Side-chain swaps in a minibinder against an Aha1-like domain

The target is an Activator of Hsp90 ATPase homologue 1/2-like C-terminal domain-containing protein from Actinomycetota. Its site is a largely hydrophobic surface formed by strands, helical segments and adjoining loops.

Target sequence: MCNSMVAYPLRLRNRAVALRMRAMHIEKHVVLAAAPDEAWAVVVDFASWFCHAADMGAIKPGARIQFSWEDGTTRAAVFEDVDVPRFLAFRWLPFARDEHGDPIPRPQARVEITLTAVDEGSEMHVVERRLDGALAGAIA

Starting 74-residue minibinder: MKKFDADKYVKFNFDKQDKDSSLASAEMNLPLVKLVLKIARIMGMSPEFIKIIEEEYEKQKAIYEKFKAEAKAQ

Folding the sequences together gives this model.
């Protein structure tokens, strides 16, 4: 499922922004029953768990990936940081596409995936944060 | 993994996931449980353990479909 977490009103002040920032991100922890090197191989095989198909080359900063789902939806992202087998970050591009190829506007967001060795295998930490317009402007 | 506590693993991974009731959360939970299941199968975990994770996957799928249907009705 292509996910867009955020369609919130902008131009919030101080404390309201802090409350909205917590609501504007998704944070998950899971334990994978494999050490980080082994888990990593499956994590980057996105079509095995995250989507139906993934069109990508080497995973490195600046490289593009396109995800596809069974309903015909697609969405692209750009890798921003990679530290095998511990860390992967990518940025969602602003549009998804429906099954007809028509654009669906989506907010930009950064996804961070961290694998940490634990006794049971690996702890995987996933954070998806909506990028503020000011932050997106600074990246440009 | 010398001493694996299946009950602790299931509790950690799945009880915590259920507290966050939203479509956005369900959209993330479902693929994460699929990943947990995929790795457990690859690592050759017991059929009993695999079944527990499969049941959780079906639970998360039902939760996702419920929120997806509610979002369409709005």
């Amino acid at each position: 499922m292509c996910n867009s977490m955020v369609a919130y009103p902008l131009r919030l002040r101080n404390r309201a922004v802090a409350l909205r920032m917590r609501a504007m991100h998704i944070e998950k922890h899971v334990v994978l029953a494999a050490a980080p090197d082994e888990a990593w191989a499956v994590v980057v095989d996105f079509a095995s768990w995250f989507c139906h198909a993934a069109d990508m080359g080497a995973i490195k900063p600046g490289a593009r990936i396109q995800f596809s789902w069974e309903d015909g939806t697609t969405r692209a992202a750009v890798f921003e940081d990679v530290d095998v087998p511990r860390f992967l970050a990518f940025r969602w591009l602003p549009f998804a596409r429906d099954e007809h190829g028509d654009p669906i506007p989506r907010p930009q967001a950064r996804v961070e995936i961290t694998l940490t060795a634990v006794d049971e295998g690996s702890e995987m930490h996933v954070v998806e944060r909506r990028l503020d317009g000011a932050l997106a402007g600074a990246i440009a | 993994m010398k001493k694996f506590d299946a009950d602790k693993y299931v509790k950690f991974n799945f009880d915590k996931q259920d507290k966050d009731s939203s479509l956005a959360s369900a959209e993330m939970n479902l693929p994460l449980v699929k990943l947990v299941l995929k790795i457990a199968r690859i690592m050759g975990m017991s059929p009993e353990f695999i079944k527990i994770i499969e049941e959780e996957y079906e639970k998360q799928k039902a939760i996702y479909e419920k929120f997806k249907a509610e979002a369409k009705a709005q």

All structures and binding outcomes here are computed, not measured. Swapped residues are always the binder's, and the residues they contact are the target's.

1. The first mutant swaps phenylalanine 12 to glutamate, glutamate 27 to glutamine, methionine 28 to isoleucine and leucine 35 to arginine. Leu35, on helix 2, sits among target Leu32, Val42, Val43, Trp49 and Met124. The swaps sharply reduce predicted affinity. No reliable pose emerges, plausibly because this greasy pocket cannot accommodate a charge.

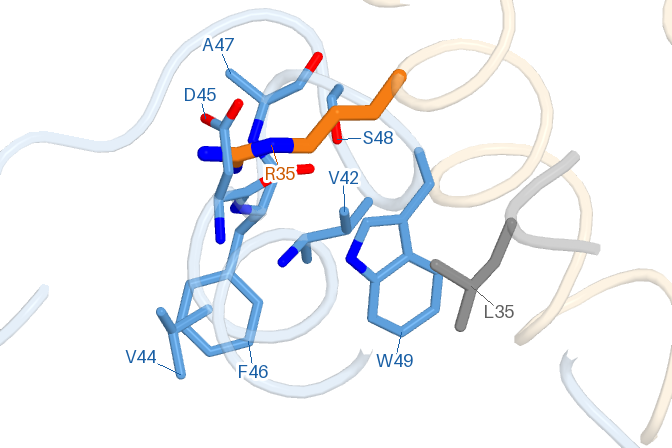
Leucine 35 to arginine, overlaid on the earlier pose near target Val42 and Trp49, with the old side chain gray, the new orange and the target blue. Throughout, dashed lines are the polar contacts of just the one model drawn; only those that persist from model to model count as bonds in the text.

2. Next come methionine 1 to arginine, glutamine 17 to leucine, leucine 32 to arginine and isoleucine 42 to lysine. Binder Leu32 rests on target Lys28 and Val30. These make for a worse predicted binder. It docks differently, with Arg32 pairing with target Asp45, perhaps because the charge needs a polar partner.

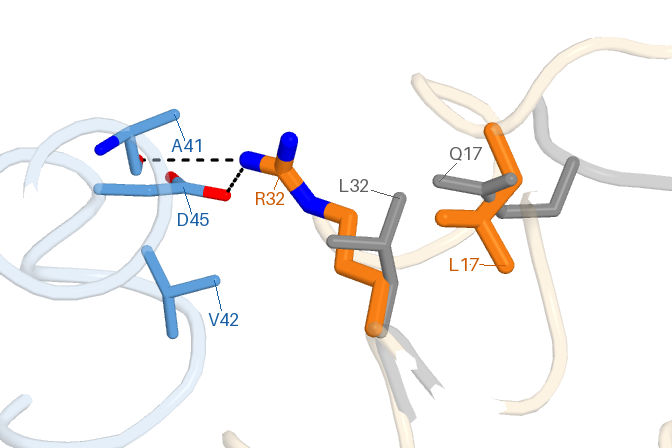
Leucine 32 to arginine and glutamine 17 to leucine, with target Val42 and Asp45 and the old binder overlaid on the new pose.

3. This mutant takes methionine 1 to tyrosine, phenylalanine 12 to isoleucine, glutamate 27 to leucine and lysine 34 to tryptophan. Lys34 lies against target Trp49. Notably, predicted binding hardly moves. In a shifted pose, Trp34 keeps that contact and Leu27 reaches target Leu10 and Met21, but Ile12 leaves target Val31, so gains may offset losses. The start remains the running best.

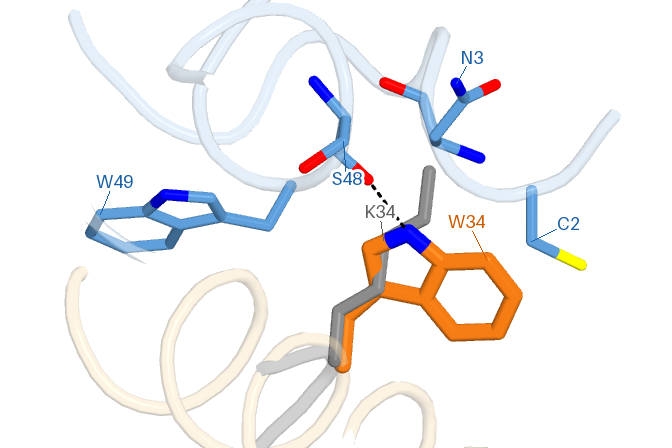
Lysine 34 to tryptophan near target Asn3, Ser48 and Trp49, with the old binder overlaid on the new pose.

4. The swaps are lysine 3 to glutamate, phenylalanine 4 to valine, glutamate 27 to glutamine and proline 31 to serine. Pro31, within helix 2, touches target Trp49 and Phe50. Predicted binding is higher, and this becomes the running best. Ser31 keeps both aromatic partners as the pose shifts. Removing proline may relax the helix, though no swap is isolated.

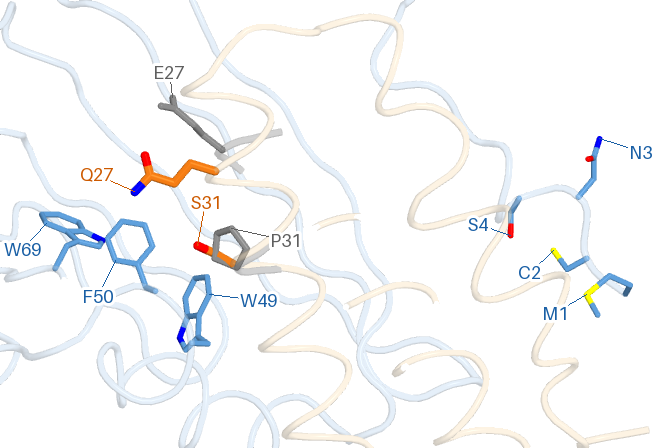
Proline 31 to serine and glutamate 27 to glutamine, with target Trp49, Phe50 and Trp69.

5. This mutant combines phenylalanine 12 to methionine, serine 25 to threonine, glutamine 27 to asparagine and lysine 34 to glutamate. Ser25 hydrogen-bonds to target Lys28. The swaps reduce modelled affinity. Thr25 loses that bond, and binder Leu32 and Val36 leave target Val30, which probably outweighs Met12's new contacts with target Val31 and Glu120.

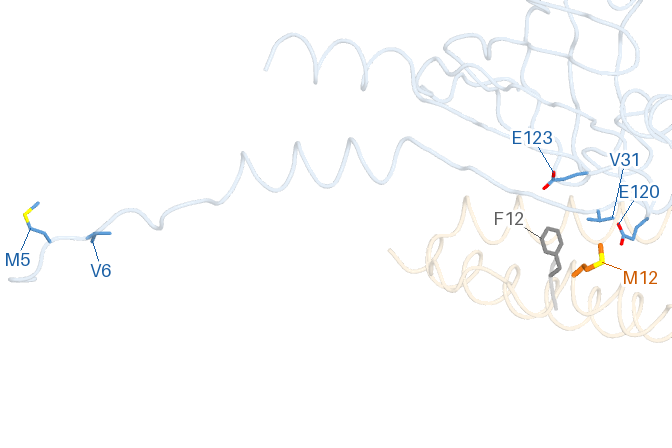
Phenylalanine 12 to methionine near target Val31 and Glu120.

6. Next are valine 4 to threonine, isoleucine 39 to asparagine, methionine 43 to leucine and methionine 45 to phenylalanine. Ile39, on helix 2, covers target Leu32, Ala33, Ala39 and Val42. The result is a worse predicted binder. Asn39 hydrogen-bonds to the target's Ala33 backbone but gives up Ala39 and Val42, suggesting this patch prefers hydrocarbon.

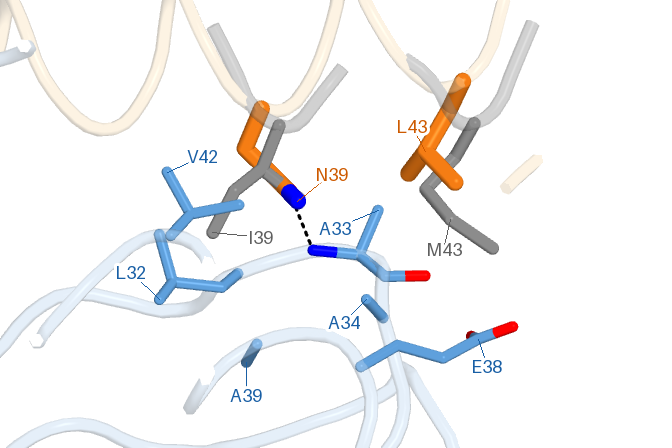
Isoleucine 39 to asparagine and methionine 43 to leucine, with target Leu32, Ala33 and Val42.

7. This mutant takes phenylalanine 12 to leucine, alanine 24 to serine, leucine 32 to phenylalanine and lysine 68 to phenylalanine. Binder Leu32 contacts target Lys28, Val30, Trp49 and Met124, while Lys68 pairs with target Asp71. The set is worth noting because it impairs predicted binding. The salt bridge disappears, and Phe32 trades Trp49 and Met124 for target Val126, its bulk possibly displacing the helix.

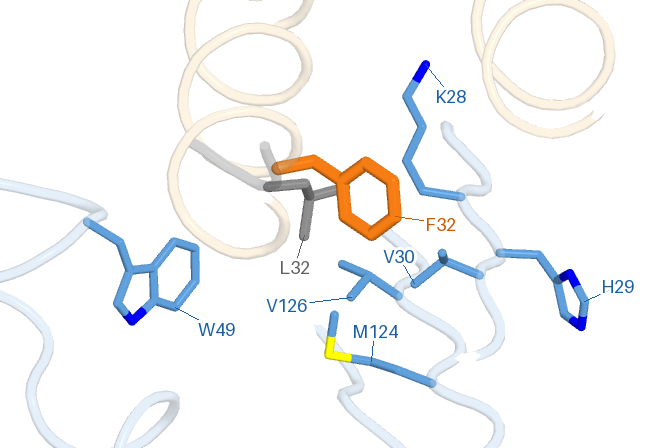
Leucine 32 to phenylalanine among target Lys28, Val30, Met124 and Val126.

8. The swaps are alanine 40 to histidine, methionine 45 to leucine and glutamate 58 to alanine. Of these, only loop residue Met45 has a steady contact, with target Ala33. Computed binding is higher, making this the running best. His40 meets target Leu32 and hydrogen-bonds to the Ala33 backbone. Elsewhere, binder Lys8 pairs with target Asp119 and Phe14 reaches target Val30, so the benefit may be distributed.

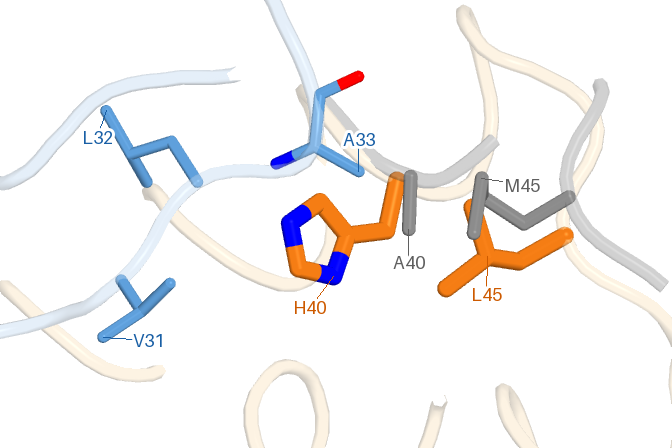
Alanine 40 to histidine and methionine 45 to leucine beside target Leu32 and Ala33.

9. This mutant combines glutamine 17 to valine, methionine 28 to isoleucine and leucine 35 to alanine. Loop residue Gln17 now hydrogen-bonds to the target's His29 backbone, and Leu35 fills its pocket. The swaps reduce predicted affinity. Val17 loses contact and Ala35 retains only target Trp49, probably leaving a cavity.

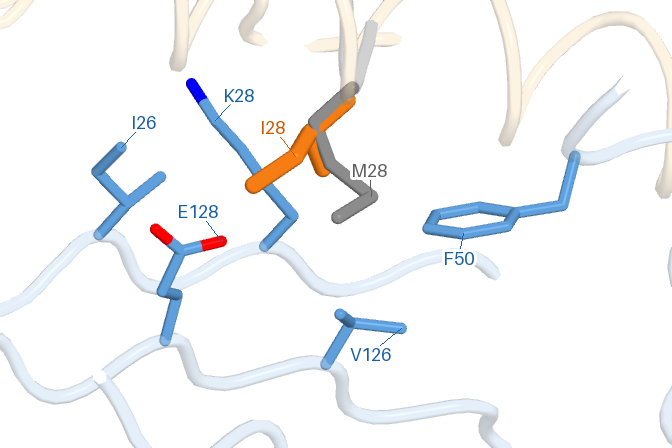
Methionine 28 to isoleucine near target Ile26, Lys28 and Val126.

10. Next come valine 10 to alanine, phenylalanine 12 to proline, valine 36 to isoleucine and histidine 40 to alanine. Phe12 and Val36 touch target Val30, and His40 holds target Leu32 and Ala33. These make for an essentially unchanged predicted binder, and the running best stays. Pro12 and Ile36 keep Val30. His40's contacts and the Lys8 salt bridge vanish, perhaps offset by renewed packing from binder Leu35 and Ile39.

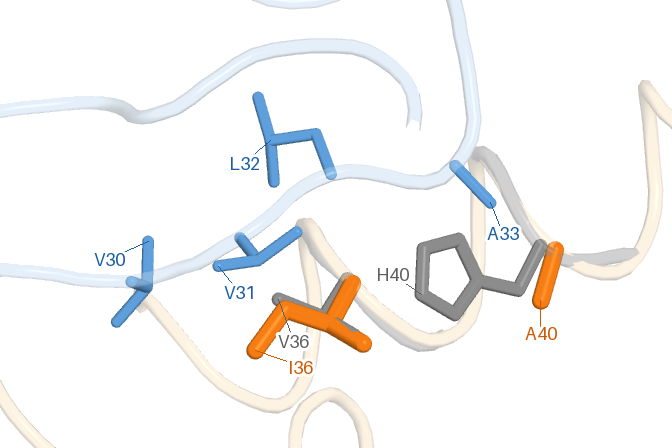
Valine 36 to isoleucine and histidine 40 to alanine along target Val30 to Ala33.

11. The swaps are glutamine 17 to lysine, serine 31 to valine and methionine 43 to isoleucine. Gln17 contacts target Lys28 and His29, Ser31 the aromatic pair, and Met43 target Ala34. This set merits a look because it impairs modelled binding. Ile43 adds target Ala33 and Glu38, but Val31 loses target Phe50 and the binder loop around Lys17 lets go, likely the greater cost.

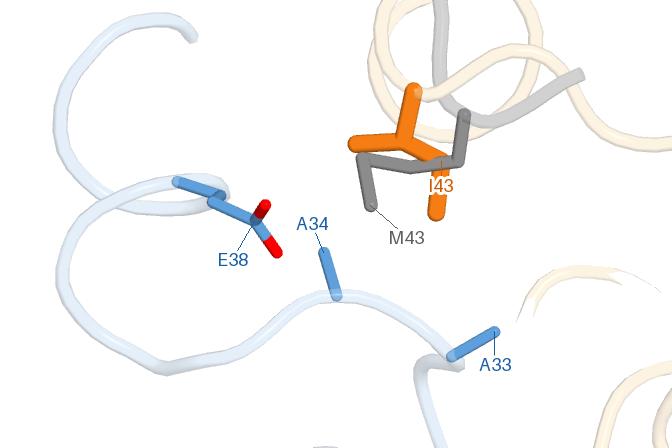
Methionine 43 to isoleucine beside target Ala33, Ala34 and Glu38.

12. This mutant takes phenylalanine 12 to tyrosine, serine 31 to glutamate, leucine 45 to valine and lysine 72 to arginine. Phe12 touches target Val30, and Ser31 target Trp49 and Phe50. Predicted binding is much lower. Glu31 stays against the rings, probably a poor setting for a carboxylate, while Tyr12 leaves Val30 and binder Lys8 loses its partners.

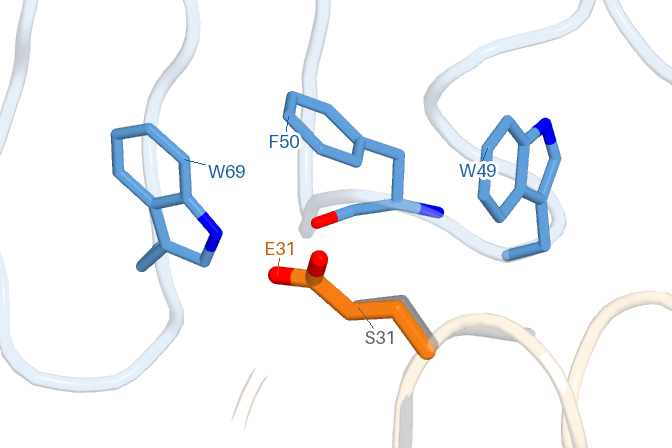
Serine 31 to glutamate beside target Trp49 and Phe50.

13. Next are lysine 8 to valine, lysine 19 to arginine, leucine 32 to tyrosine and lysine 38 to glutamate. Lys8 pairs with target Asp119, binder Leu32 reaches target Met124, and Lys38 rests on target Ser48. The swaps greatly reduce expected affinity. Those contacts fade as the pose shifts, Tyr32 hydrogen-bonds to the target's strand backbone, and Arg19 approaches target Arg15. Crowding and charge repulsion may both contribute.

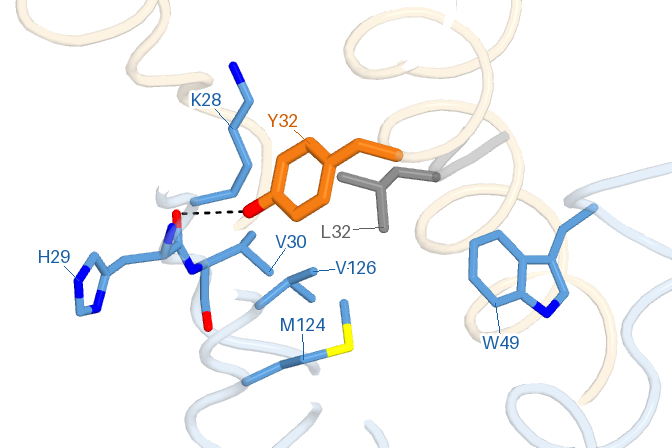
Leucine 32 to tyrosine near target Lys28, His29 and Val30.

14. This mutant combines lysine 8 to arginine, tyrosine 9 to glutamate, serine 31 to arginine and isoleucine 39 to lysine. Tyr9, on helix 1, lies along target Val31 to Ala33, and Ser31 and Ile39 also face nonpolar residues. These make for a far worse predicted binder. No dependable pose forms, likely because charges land on several hydrophobic patches at once.

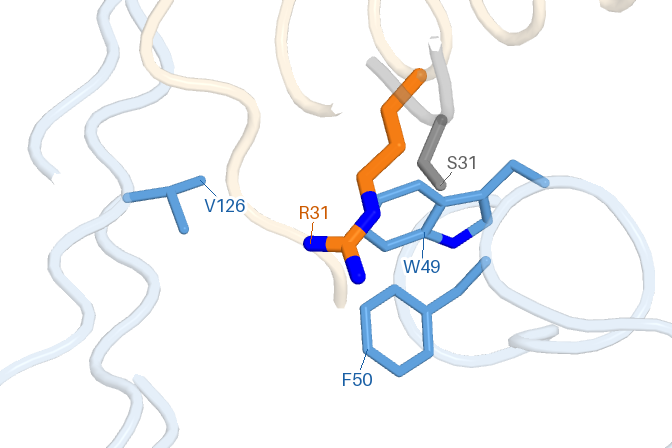
Serine 31 to arginine, overlaid on the earlier pose near target Trp49 and Phe50.

15. The swaps are methionine 28 to phenylalanine, lysine 38 to glutamine and leucine 45 to methionine. Met28 leans on target Lys28 and Val126, and Lys38 on target Ser48. The set is notable for severely impairing predicted binding. Phe28 adds target Ile26 and Gln38 bonds to the Ser48 backbone, so local contacts do not explain the drop, although binder Lys8 disengages farther away.

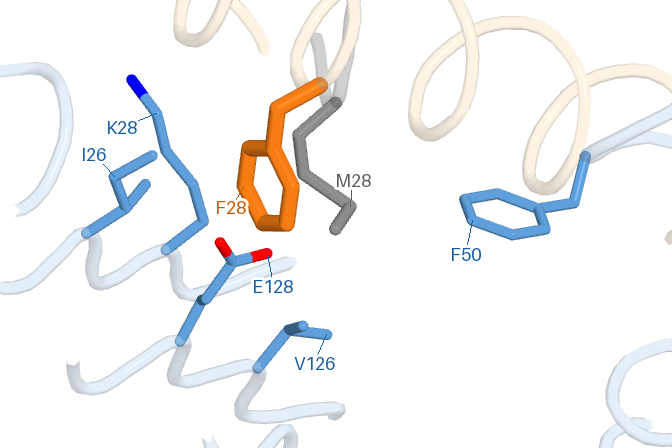
Methionine 28 to phenylalanine among target Ile26, Lys28 and Val126.

16. This mutant takes tyrosine 9 to phenylalanine, lysine 19 to glutamate, leucine 32 to isoleucine and lysine 38 to arginine. Binder Tyr9 and Leu32 line the target strand around Val30 and Val31, and Lys38 touches target Ser48. Modelled binding is lower. The replacements keep their partners, but binder Lys8, Phe14 and His40 lose contacts, hinting at a poorer overall fit.

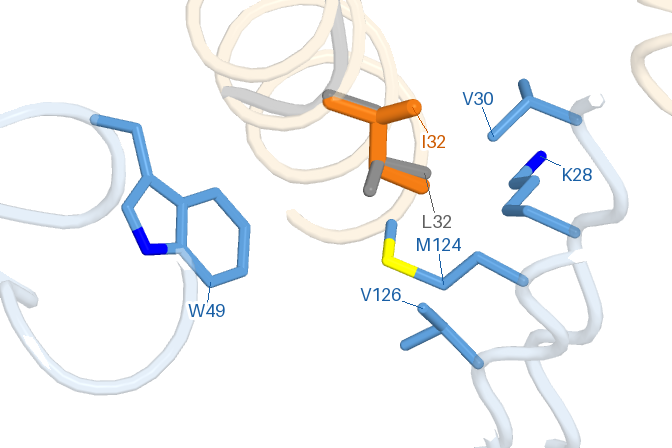
Leucine 32 to isoleucine among target Lys28, Val30, Met124 and Val126.

The overall best is mutant 8. It carries Glu3, Val4, Gln27 and Ser31 from mutant 4, plus His40, Leu45 and Ala58.

Final sequence: MKEVDADKYVKFNFDKQDKDSSLASAQMNLSLVKLVLKIHRIMGLSPEFIKIIEEEYAKQKAIYEKFKAEAKAQ

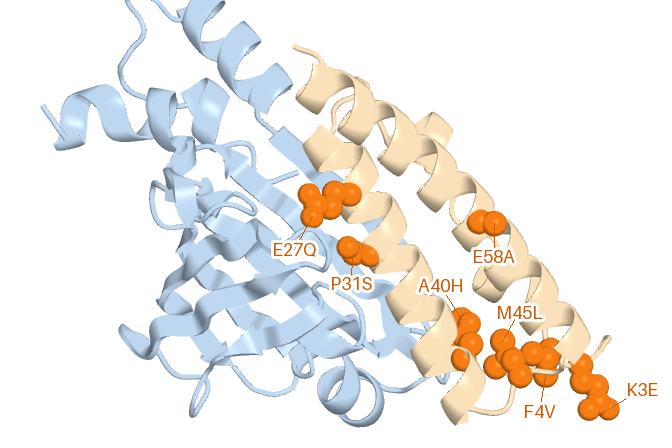
The final complex, with the target pale blue, the binder pale orange and side chains that differ from the start as orange spheres.

The predictions favor an aliphatic face on binder helix 2: Met28 and Leu32 over the target strands, Leu35 in the pocket between target Val42, Val43, Trp49 and Met124, and Ile39 against target Leu32 and Ala39. A small, uncharged residue suits binder position 31, beside target Trp49 and Phe50. Around this core, they favor polar partners for target Lys28 (binder Asp18, Ser25 and Asn29), a backbone hydrogen bond from binder Gln17, and binder Tyr9 lying along target Val31 to Ala33. Binder His40 and the Lys8 salt bridge appear dispensable when other packing compensates.

Because swaps always come in groups, these preferences are inferences. On that basis, the predictions favor avoiding charges at binder positions 31, 32, 35 and 39, aromatic rings at 28 and 32, a shortened side chain at 35 and a polar one at 39.